Redesigning an antibody Fv against a bacterial CRM domain-containing protein

A lysine on a surface loop was the landmark of this site, touched by both chains of an antibody Fv. It belonged to our target, a bacterial CRM domain-containing protein. Every structure and every change in binding that follows was computed, and none was measured.

The target sequence: MLNSKQRAYLMSLGSEEAPVLQIGKGGVTPETVVSAEEVFNRRELFKGSILKTCPDLPEVAADKLAARTHAELVKVIGRKFILHRPFKDEPKIVLPK

The starting Fv: VH: QVQLQESGPGLVKPSETLSLTCTVSGFSFKFSELHWVRQAPGKGLEWLGVIDFEGNSLYNTPFTSRLTISVDTSKNQFSLKLSSVTAADTAVYYCARDDDSGFDHWGQGTLVTVSS VL: EIVLTQSPDFQSVTPKEKVTITCRASQSVYDNLHWYQQKPDQSPKLLIKHASKLASGIPSRFSGSGSGTDFTLTINSLEAEDAATYYCQQSLTPLDTFGQGTKLEIK

This is the structural model for those sequences.
Amino acid sequence: MLNSKQRAYLMSLGSEEAPVLQIGKGGVTPETVVSAEEVFNRRELFKGSILKTCPDLPEVAADKLAARTHAELVKVIGRKFILHRPFKDEPKIVLPK
Amino acid sequence: QVQLQESGPGLVKPSETLSLTCTVSGFSFKFSELHWVRQAPGKGLEWLGVIDFEGNSLYNTPFTSRLTISVDTSKNQFSLKLSSVTAADTAVYYCARDDDSGFDHWGQGTLVTVSS
Amino acid sequence: EIVLTQSPDFQSVTPKEKVTITCRASQSVYDNLHWYQQKPDQSPKLLIKHASKLASGIPSRFSGSGSGTDFTLTINSLEAEDAATYYCQQSLTPLDTFGQGTKLEIK
């Protein structure tokens, strides 16, 4: 579980990134989860976006995706979200204590 | 270099269909949505609707029966059609980009007058 | 539907004064509130995004504050070119809404 200092650090890393995944009219689908897993194979942190046509509110959609990928929801800002999932053996992102 | 430009007839007769095109360049549809907003002379801004990159649209409640927003991504064009117009539909019509940082880019607007 | 109510509707102001415009939402929009400036015969221009972030190219005399339901746009040391109508807009819900506008005129 992230403390507020760790959360702020992850937000600073992710806030300048372009979104690499979006959640649209179908909401969080199996295809959405597969896409997020492919991103997590290459990185521990990414930004996604939630289109206005998505049936869920931004926080709900982001929480669903986080739960289904076993990731932590770092933040929802507007209709964008940041997810974090450390690599299993050796995390590349070093969290502050 | 994001650019949006509205075009279409400036005069439409009552009961007919208002039809406008927004031509866009300089951005990817993938993470952006296109909105239509209008402003009657001397009045405030009125949000009409939004369309995503897959062509799914949402309309403001008063317009659900009359408004159609569509996209042709091969031409970088978005369209607005408003049927059964009256004098109350006289306004400047804008298209605007939304990538969830506010409407950061707007077209110049096009005045449509509904008159006999 | 989220209703945004601006105050005041109209204000006559003197250059170099500090001007405050408020926007009140009928329910919480968190920080999903944006501010626009519109001069006569021009398109709206984004001033403040996400309640408090200055948009690109906007002078630092403009600032925004607030969260939830109560938001403020401040012009610190008004310039003559700031005579315009100002709108707030919420982007939380799928159906966006605008405030009714606040017109600033120079005395």

I use H: and L: for the antibody's heavy and light chains and no prefix for the target, numbering each chain sequentially. That lysine was Lys52, and it began in a salt bridge with L:Asp96. The starting Fv served as the first running best.

In the first trial, with H:Glu33 to Gly, predicted binding came out weaker than for the running best. This CDR-H1 glutamate had rested against Leu51 and Lys52 and hydrogen-bonded to the Lys52 backbone. Glycine has no side chain to do either, a likely cause, although the variant could not be placed reliably on the target.

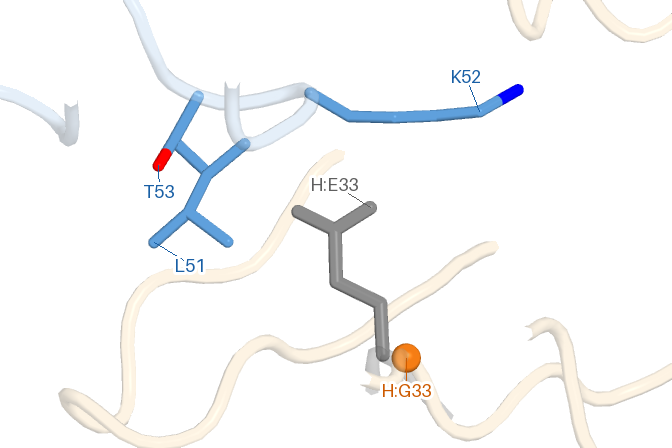
H:Glu33 to Gly, with the old side chain gray, the new residue orange and the target's Leu51, Lys52 and Thr53 blue. In every panel, a dashed line is a polar contact in that particular model; the text counts only contacts that most of the models share.

Together, H:Asn56 to Trp, H:Asp100 to Asn and L:Ser91 to Glu compromised predicted affinity. H:Asn56 had touched Lys25 and Thr53, H:Asp100 had hydrogen-bonded to the Arg79 backbone, and the L:Ser91 backbone had bonded to Lys52. No trustworthy structure emerged, and the effects of added bulk and altered charge could not be separated.

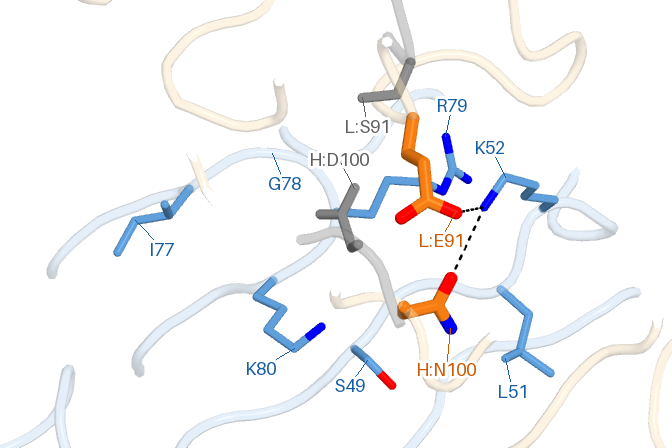
H:Asp100 to Asn and L:Ser91 to Glu, with Lys52, Gly78, Arg79 and Lys80.

In the third trial, modelled binding with L:Pro94 to Gln improved greatly. The CDR-L3 proline had only grazed Lys52, whereas glutamine hydrogen-bonded to the backbone of Lys52, Thr53 and Cys54. Loops often leave backbone groups unpaired, and an amide that both donates and accepts hydrogen bonds probably suited these. This variant became the running best.

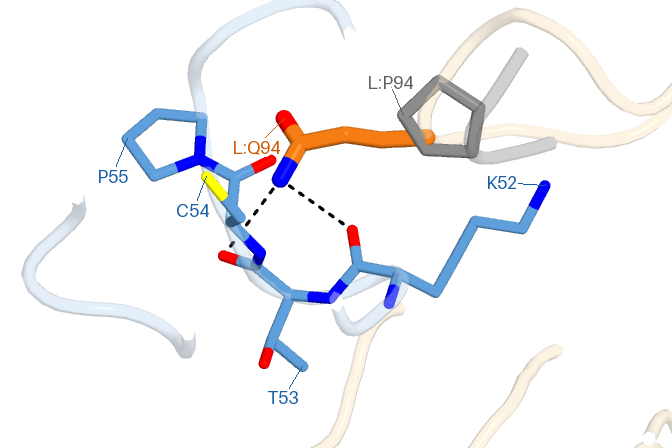
L:Pro94 to Gln, beside Lys52, Thr53, Cys54 and Pro55.

The variant adding H:Lys30 to Ala, H:Asp98 to Glu and L:Asn32 to Tyr was, all told, predicted to bind more weakly. The tyrosine lay against Pro58 and Gly78 and bonded to the Gly78 backbone, while the other new residues made little contact. Elsewhere, H:Phe53 left Leu51, and H:Asp100 lost Gly78 and its bond to Arg79. Those losses may have outweighed the gains.

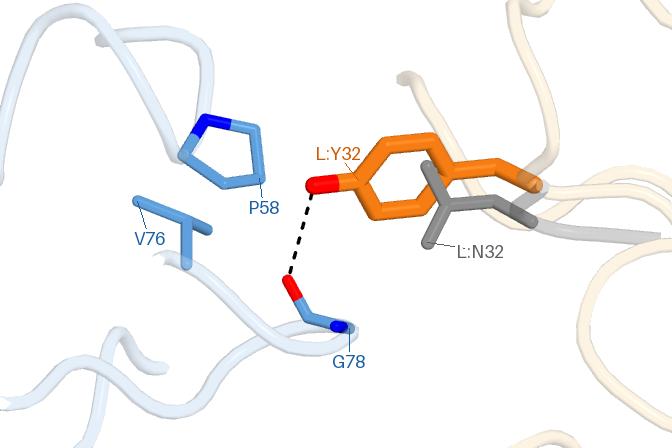
L:Asn32 to Tyr, near Pro58, Val76 and Gly78.

With H:Glu33 to Leu, H:Asn56 to Tyr and H:Asp100 to Trp, computed binding came out far weaker than for the running best. Both acids had hydrogen-bonded to target backbone, H:Glu33 at Lys52 and H:Asp100 at Arg79 and Lys80. Hydrophobic replacements plausibly suited those polar groups poorly, but there was no dependable structure to check.

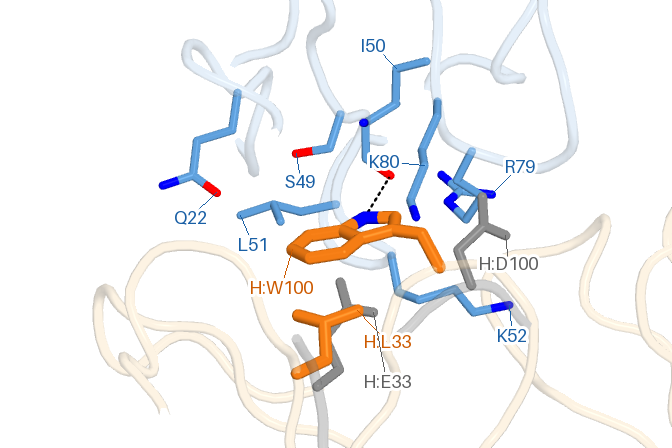
H:Asp100 to Trp and H:Glu33 to Leu, with Leu51, Lys52, Arg79 and Lys80.

The substitutions H:Phe53 to Leu, H:Asp100 to Arg and L:Leu92 to Phe severely compromised predicted affinity. H:Leu53 lost touch with Gln22 and Leu51, and L:Phe92 kept its backbone bond to Arg79 but gave up Leu57. H:Arg100 leaned on Pro19 and Lys80 without the aspartate's hydrogen bonds. A positive charge beside Arg79 and Lys80 may have hurt, though this trial did not isolate it.

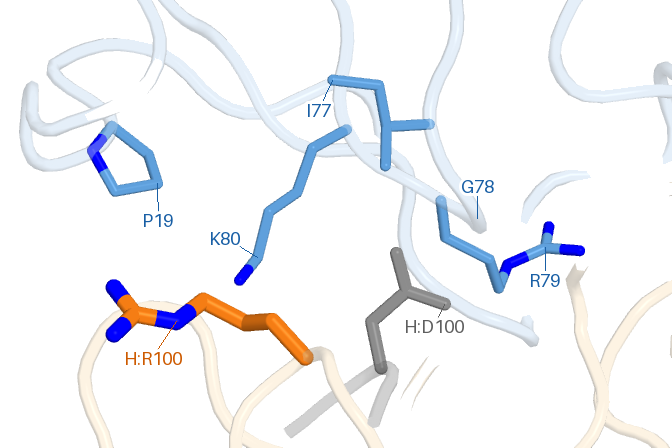
H:Asp100 to Arg, with Pro19, Gly78, Arg79 and Lys80.

Predicted binding with H:Leu58 to Val, L:Asn32 to Leu and L:Gln94 to Arg worsened sharply. The valine kept Thr53 but lost Lys52, and the new leucine settled against Gly78. The arginine merely skimmed the loop from Lys52 to Pro55, so the loss of glutamine's hydrogen bonds was a plausible cause.

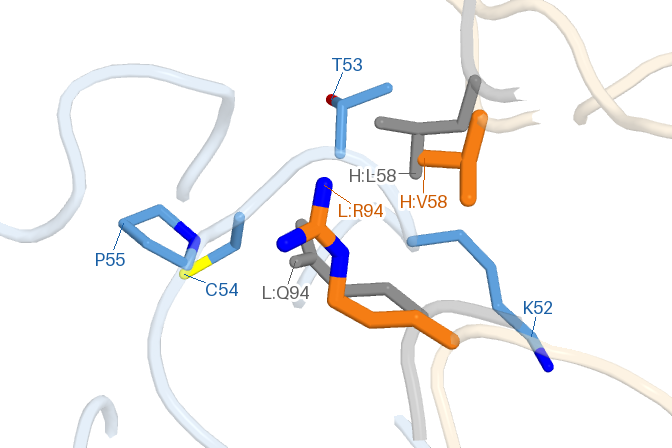
L:Gln94 to Arg and H:Leu58 to Val, along Lys52 to Pro55.

In the eighth trial, the L:Gln94 to Leu variant was expected to bind far more weakly. Leucine is close to glutamine in size, but its side chain cannot hydrogen-bond to the Lys52 loop. Although the bound position was uncertain, this lone substitution suggested that the amide mattered more than filling space.

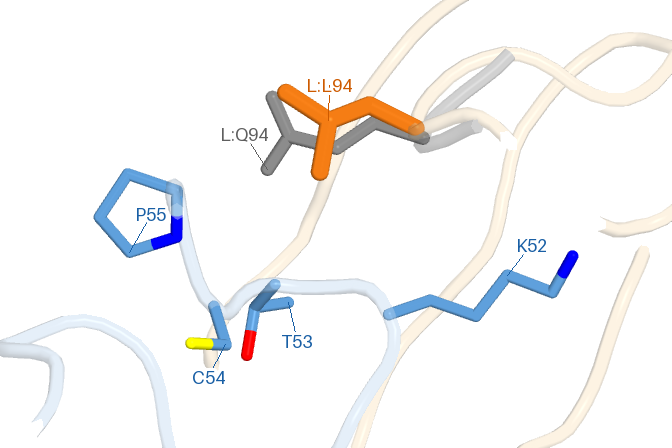
L:Gln94 to Leu, beside Lys52, Thr53, Cys54 and Pro55.

With H:Leu58 to Val alone, predicted binding came out about equal to the running best, which kept its leucine. The shorter CDR-H2 side chain again reached Thr53 but not Lys52. That contact seemed dispensable, which pointed to the light-chain substitutions for the seventh trial's loss.

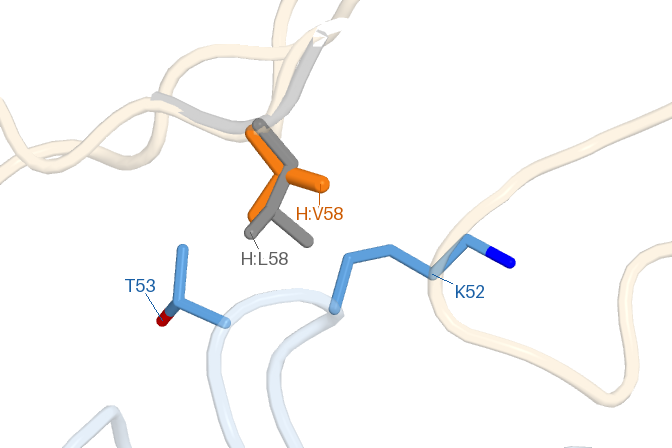
H:Leu58 to Val, with Lys52 and Thr53.

The L:Lys53 to Thr substitution left computed affinity about the same and was not carried forward. This CDR-L2 lysine had only brushed Ile77, and threonine made no lasting contact, so there was apparently little to lose at this edge.

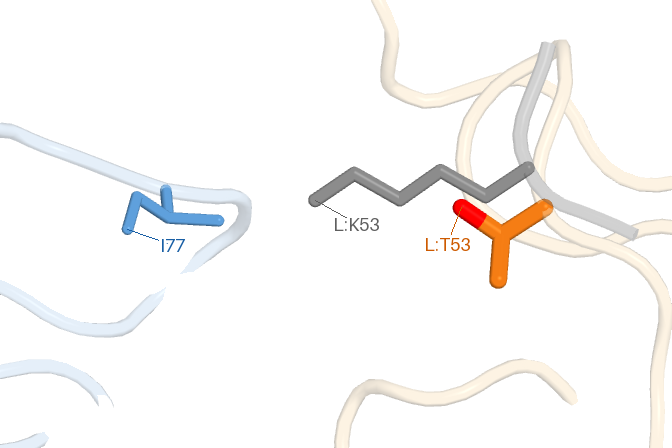
L:Lys53 to Thr, near Ile77.

Modelled binding with H:Phe31 to Leu worsened. The CDR-H1 ring had spread across Pro19, Val20, Leu21 and Gln22, while leucine reached only Gln22. Both side chains are hydrophobic, so this stretch probably rewarded the ring's broad, flat surface.

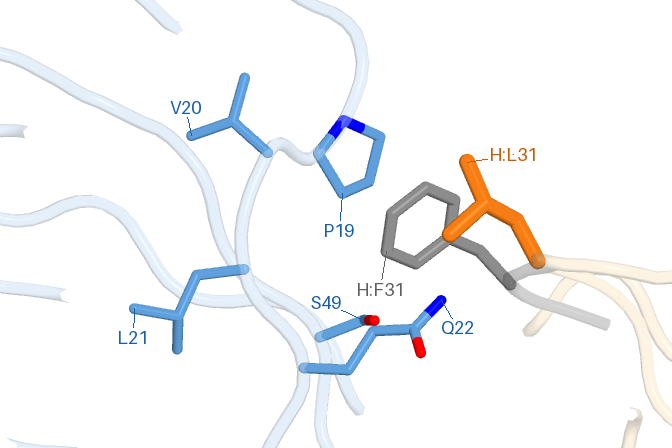
H:Phe31 to Leu, with Pro19, Val20, Leu21, Gln22 and Ser49.

All told, the L:Ser91 to Lys variant was predicted to bind more weakly. Its backbone hydrogen bond to Lys52 survived, but the new side chain brought a positive charge close to that same lysine. Repulsion was the natural inference.

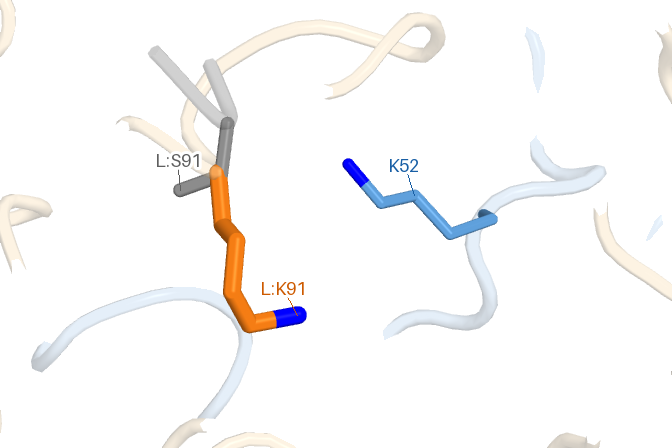
L:Ser91 to Lys, beside Lys52.

With H:Asp52 to Tyr, H:Phe53 to Tyr and H:Glu54 to Thr, computed binding came out far weaker than for the running best. In CDR-H2, the aspartate had sat against Leu51 and hydrogen-bonded to Thr53, the phenylalanine had met Gln22 and Leu51, and the glutamate had lacked a steady partner. A ring replacing the small aspartate may have crowded the interface, but no reliable structure showed this.

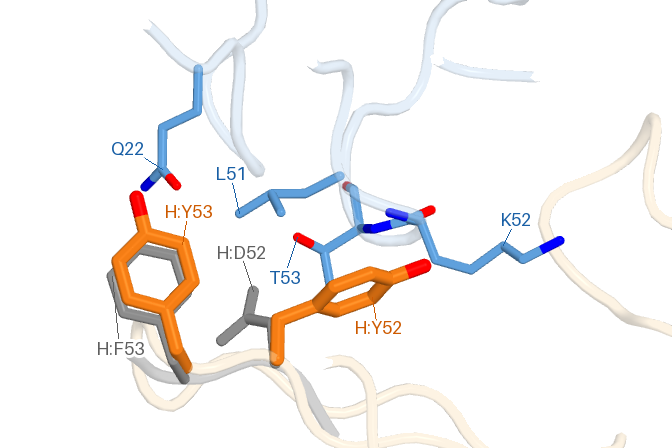
H:Phe53 to Tyr and H:Asp52 to Tyr, laid onto the earlier design's pose, with Gln22, Leu51, Lys52 and Thr53.

The H:Asp52 to Asn substitution spared predicted affinity, without displacing the running best. Asparagine only brushed Leu51 and Thr53, the hydrogen bond disappeared, and H:Phe53 and H:Asn56 lost contacts too. Those losses did not explain the even result, but the negative charge here appeared optional.

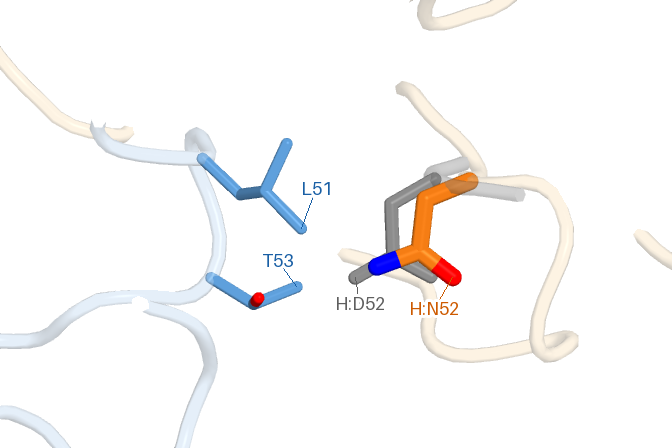
H:Asp52 to Asn, with Leu51 and Thr53.

Computed binding with H:Glu33 to Gly, H:Phe53 to His and H:Asn56 to Asp worsened. H:Asp56 gained a salt bridge to Lys25, and H:Asp100 gained one to Lys80, but the histidine scarcely reached Gln22 and Leu51, and the glycine let go of Leu51 and Lys52. Since that glycine had hurt by itself in the first trial, it probably contributed here.

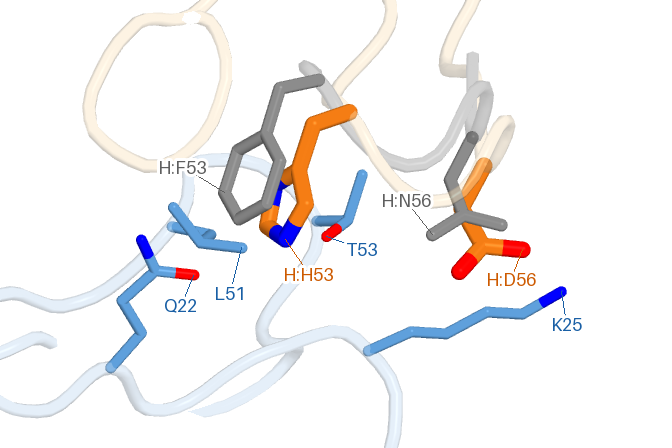
H:Asn56 to Asp and H:Phe53 to His, with Gln22, Lys25, Leu51 and Thr53.

The variant with only H:Phe53 to Tyr was predicted to bind much like the running best and was set aside. Tyrosine did not keep the contacts with Gln22 and Leu51, suggesting that they counted for little. Suspicion for the thirteenth trial thus shifted toward its other substitutions, or the combination.

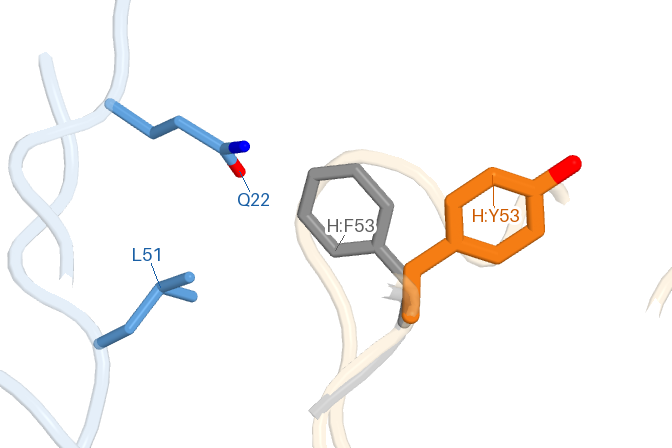
H:Phe53 to Tyr, near Gln22 and Leu51.

With H:Lys30 to Ala, predicted binding came out about equal to the running best, which stayed in place. Either residue only grazed Gln22, so the long, charged side chain seemed unnecessary. By itself, this substitution did not account for the fourth trial's loss.

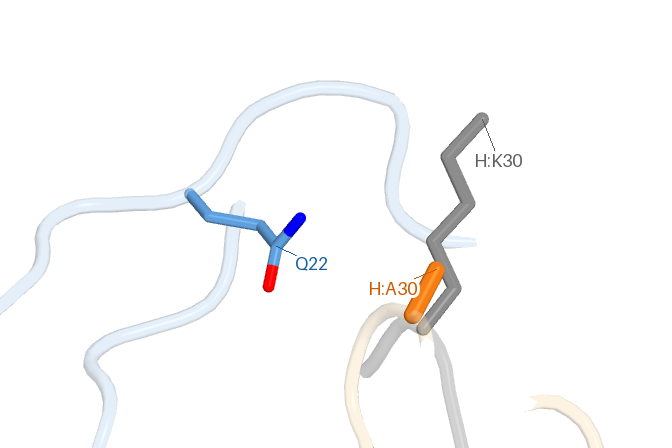
H:Lys30 to Ala, beside Gln22.

The substitutions H:Glu54 to Leu, L:Asp31 to Ser and L:Asn32 to Tyr boosted predicted affinity, giving a new running best. H:Leu54 lightly touched Gln22 and Leu51, and L:Ser31, like the aspartate, had no steady partner. Where asparagine had only brushed Gly78, the CDR-L1 tyrosine covered Pro58 and Gly78 and bonded to the Gly78 backbone, which glycine leaves accessible. Elsewhere, H:Phe31 reached Ser49 and H:Asp100 formed a salt bridge with Lys80, while H:Leu58 left Lys52 and the hydrogen bonds from H:Asp99 to Lys80 and L:Gln94 to Lys52 lapsed. The tyrosine had made the same contacts in the weaker fourth variant, so I could not credit it alone.

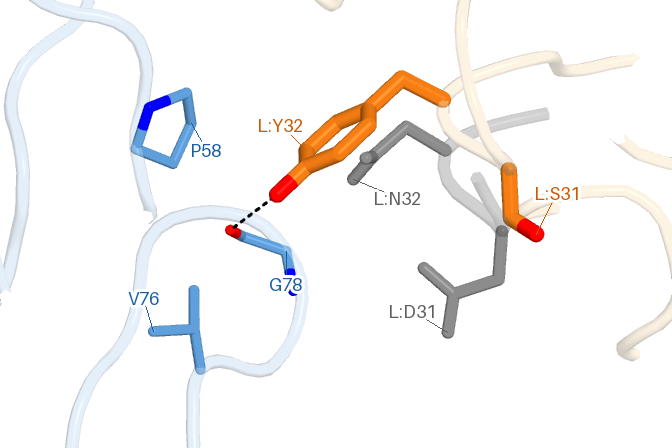
L:Asn32 to Tyr and L:Asp31 to Ser, with Pro58, Val76 and Gly78.

That design was the overall best, carrying H:Glu54 to Leu, L:Asp31 to Ser, L:Asn32 to Tyr and L:Pro94 to Gln. It was predicted to bind far better than the start, with moderate confidence in the modelled interface.

The final Fv: VH: QVQLQESGPGLVKPSETLSLTCTVSGFSFKFSELHWVRQAPGKGLEWLGVIDFLGNSLYNTPFTSRLTISVDTSKNQFSLKLSSVTAADTAVYYCARDDDSGFDHWGQGTLVTVSS VL: EIVLTQSPDFQSVTPKEKVTITCRASQSVYSYLHWYQQKPDQSPKLLIKHASKLASGIPSRFSGSGSGTDFTLTINSLEAEDAATYYCQQSLTQLDTFGQGTKLEIK

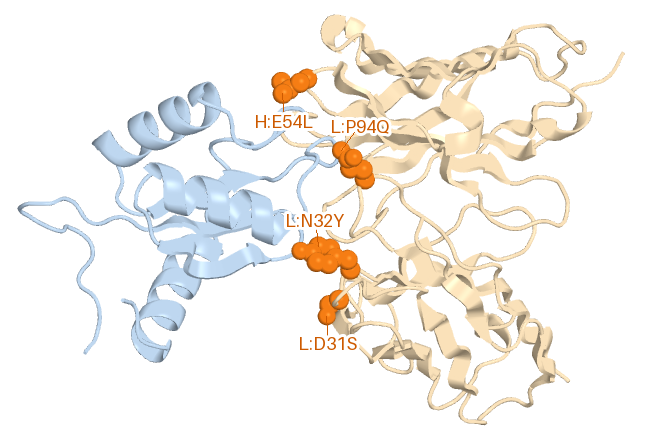
The whole final complex, with the target pale blue, the binder pale orange and side chains that differ from the start as orange spheres.

So what did this target want? Most clearly, the predictions favored glutamine at L:94, hydrogen-bonding to the backbone around Thr53 and Cys54. They also favored a broad aromatic ring at H:31, over Pro19 to Gln22, and glutamate at H:33, against Lys52. That lysine's salt bridge to L:Asp96 was retained but never tested. Aspartate at H:100 beside Arg79 and Lys80, and L:Tyr32 accompanied by H:Leu54 and L:Ser31, had support only from combined substitutions.

The single substitutions tried at H:30, H:52, H:53, H:58 and L:53 made little predicted difference. The predictions argued against trading the L:94 amide for a hydrophobic side chain, shrinking H:Phe31, stripping H:Glu33, or putting positive charge beside Lys52 and, less certainly, beside Arg79 and Lys80.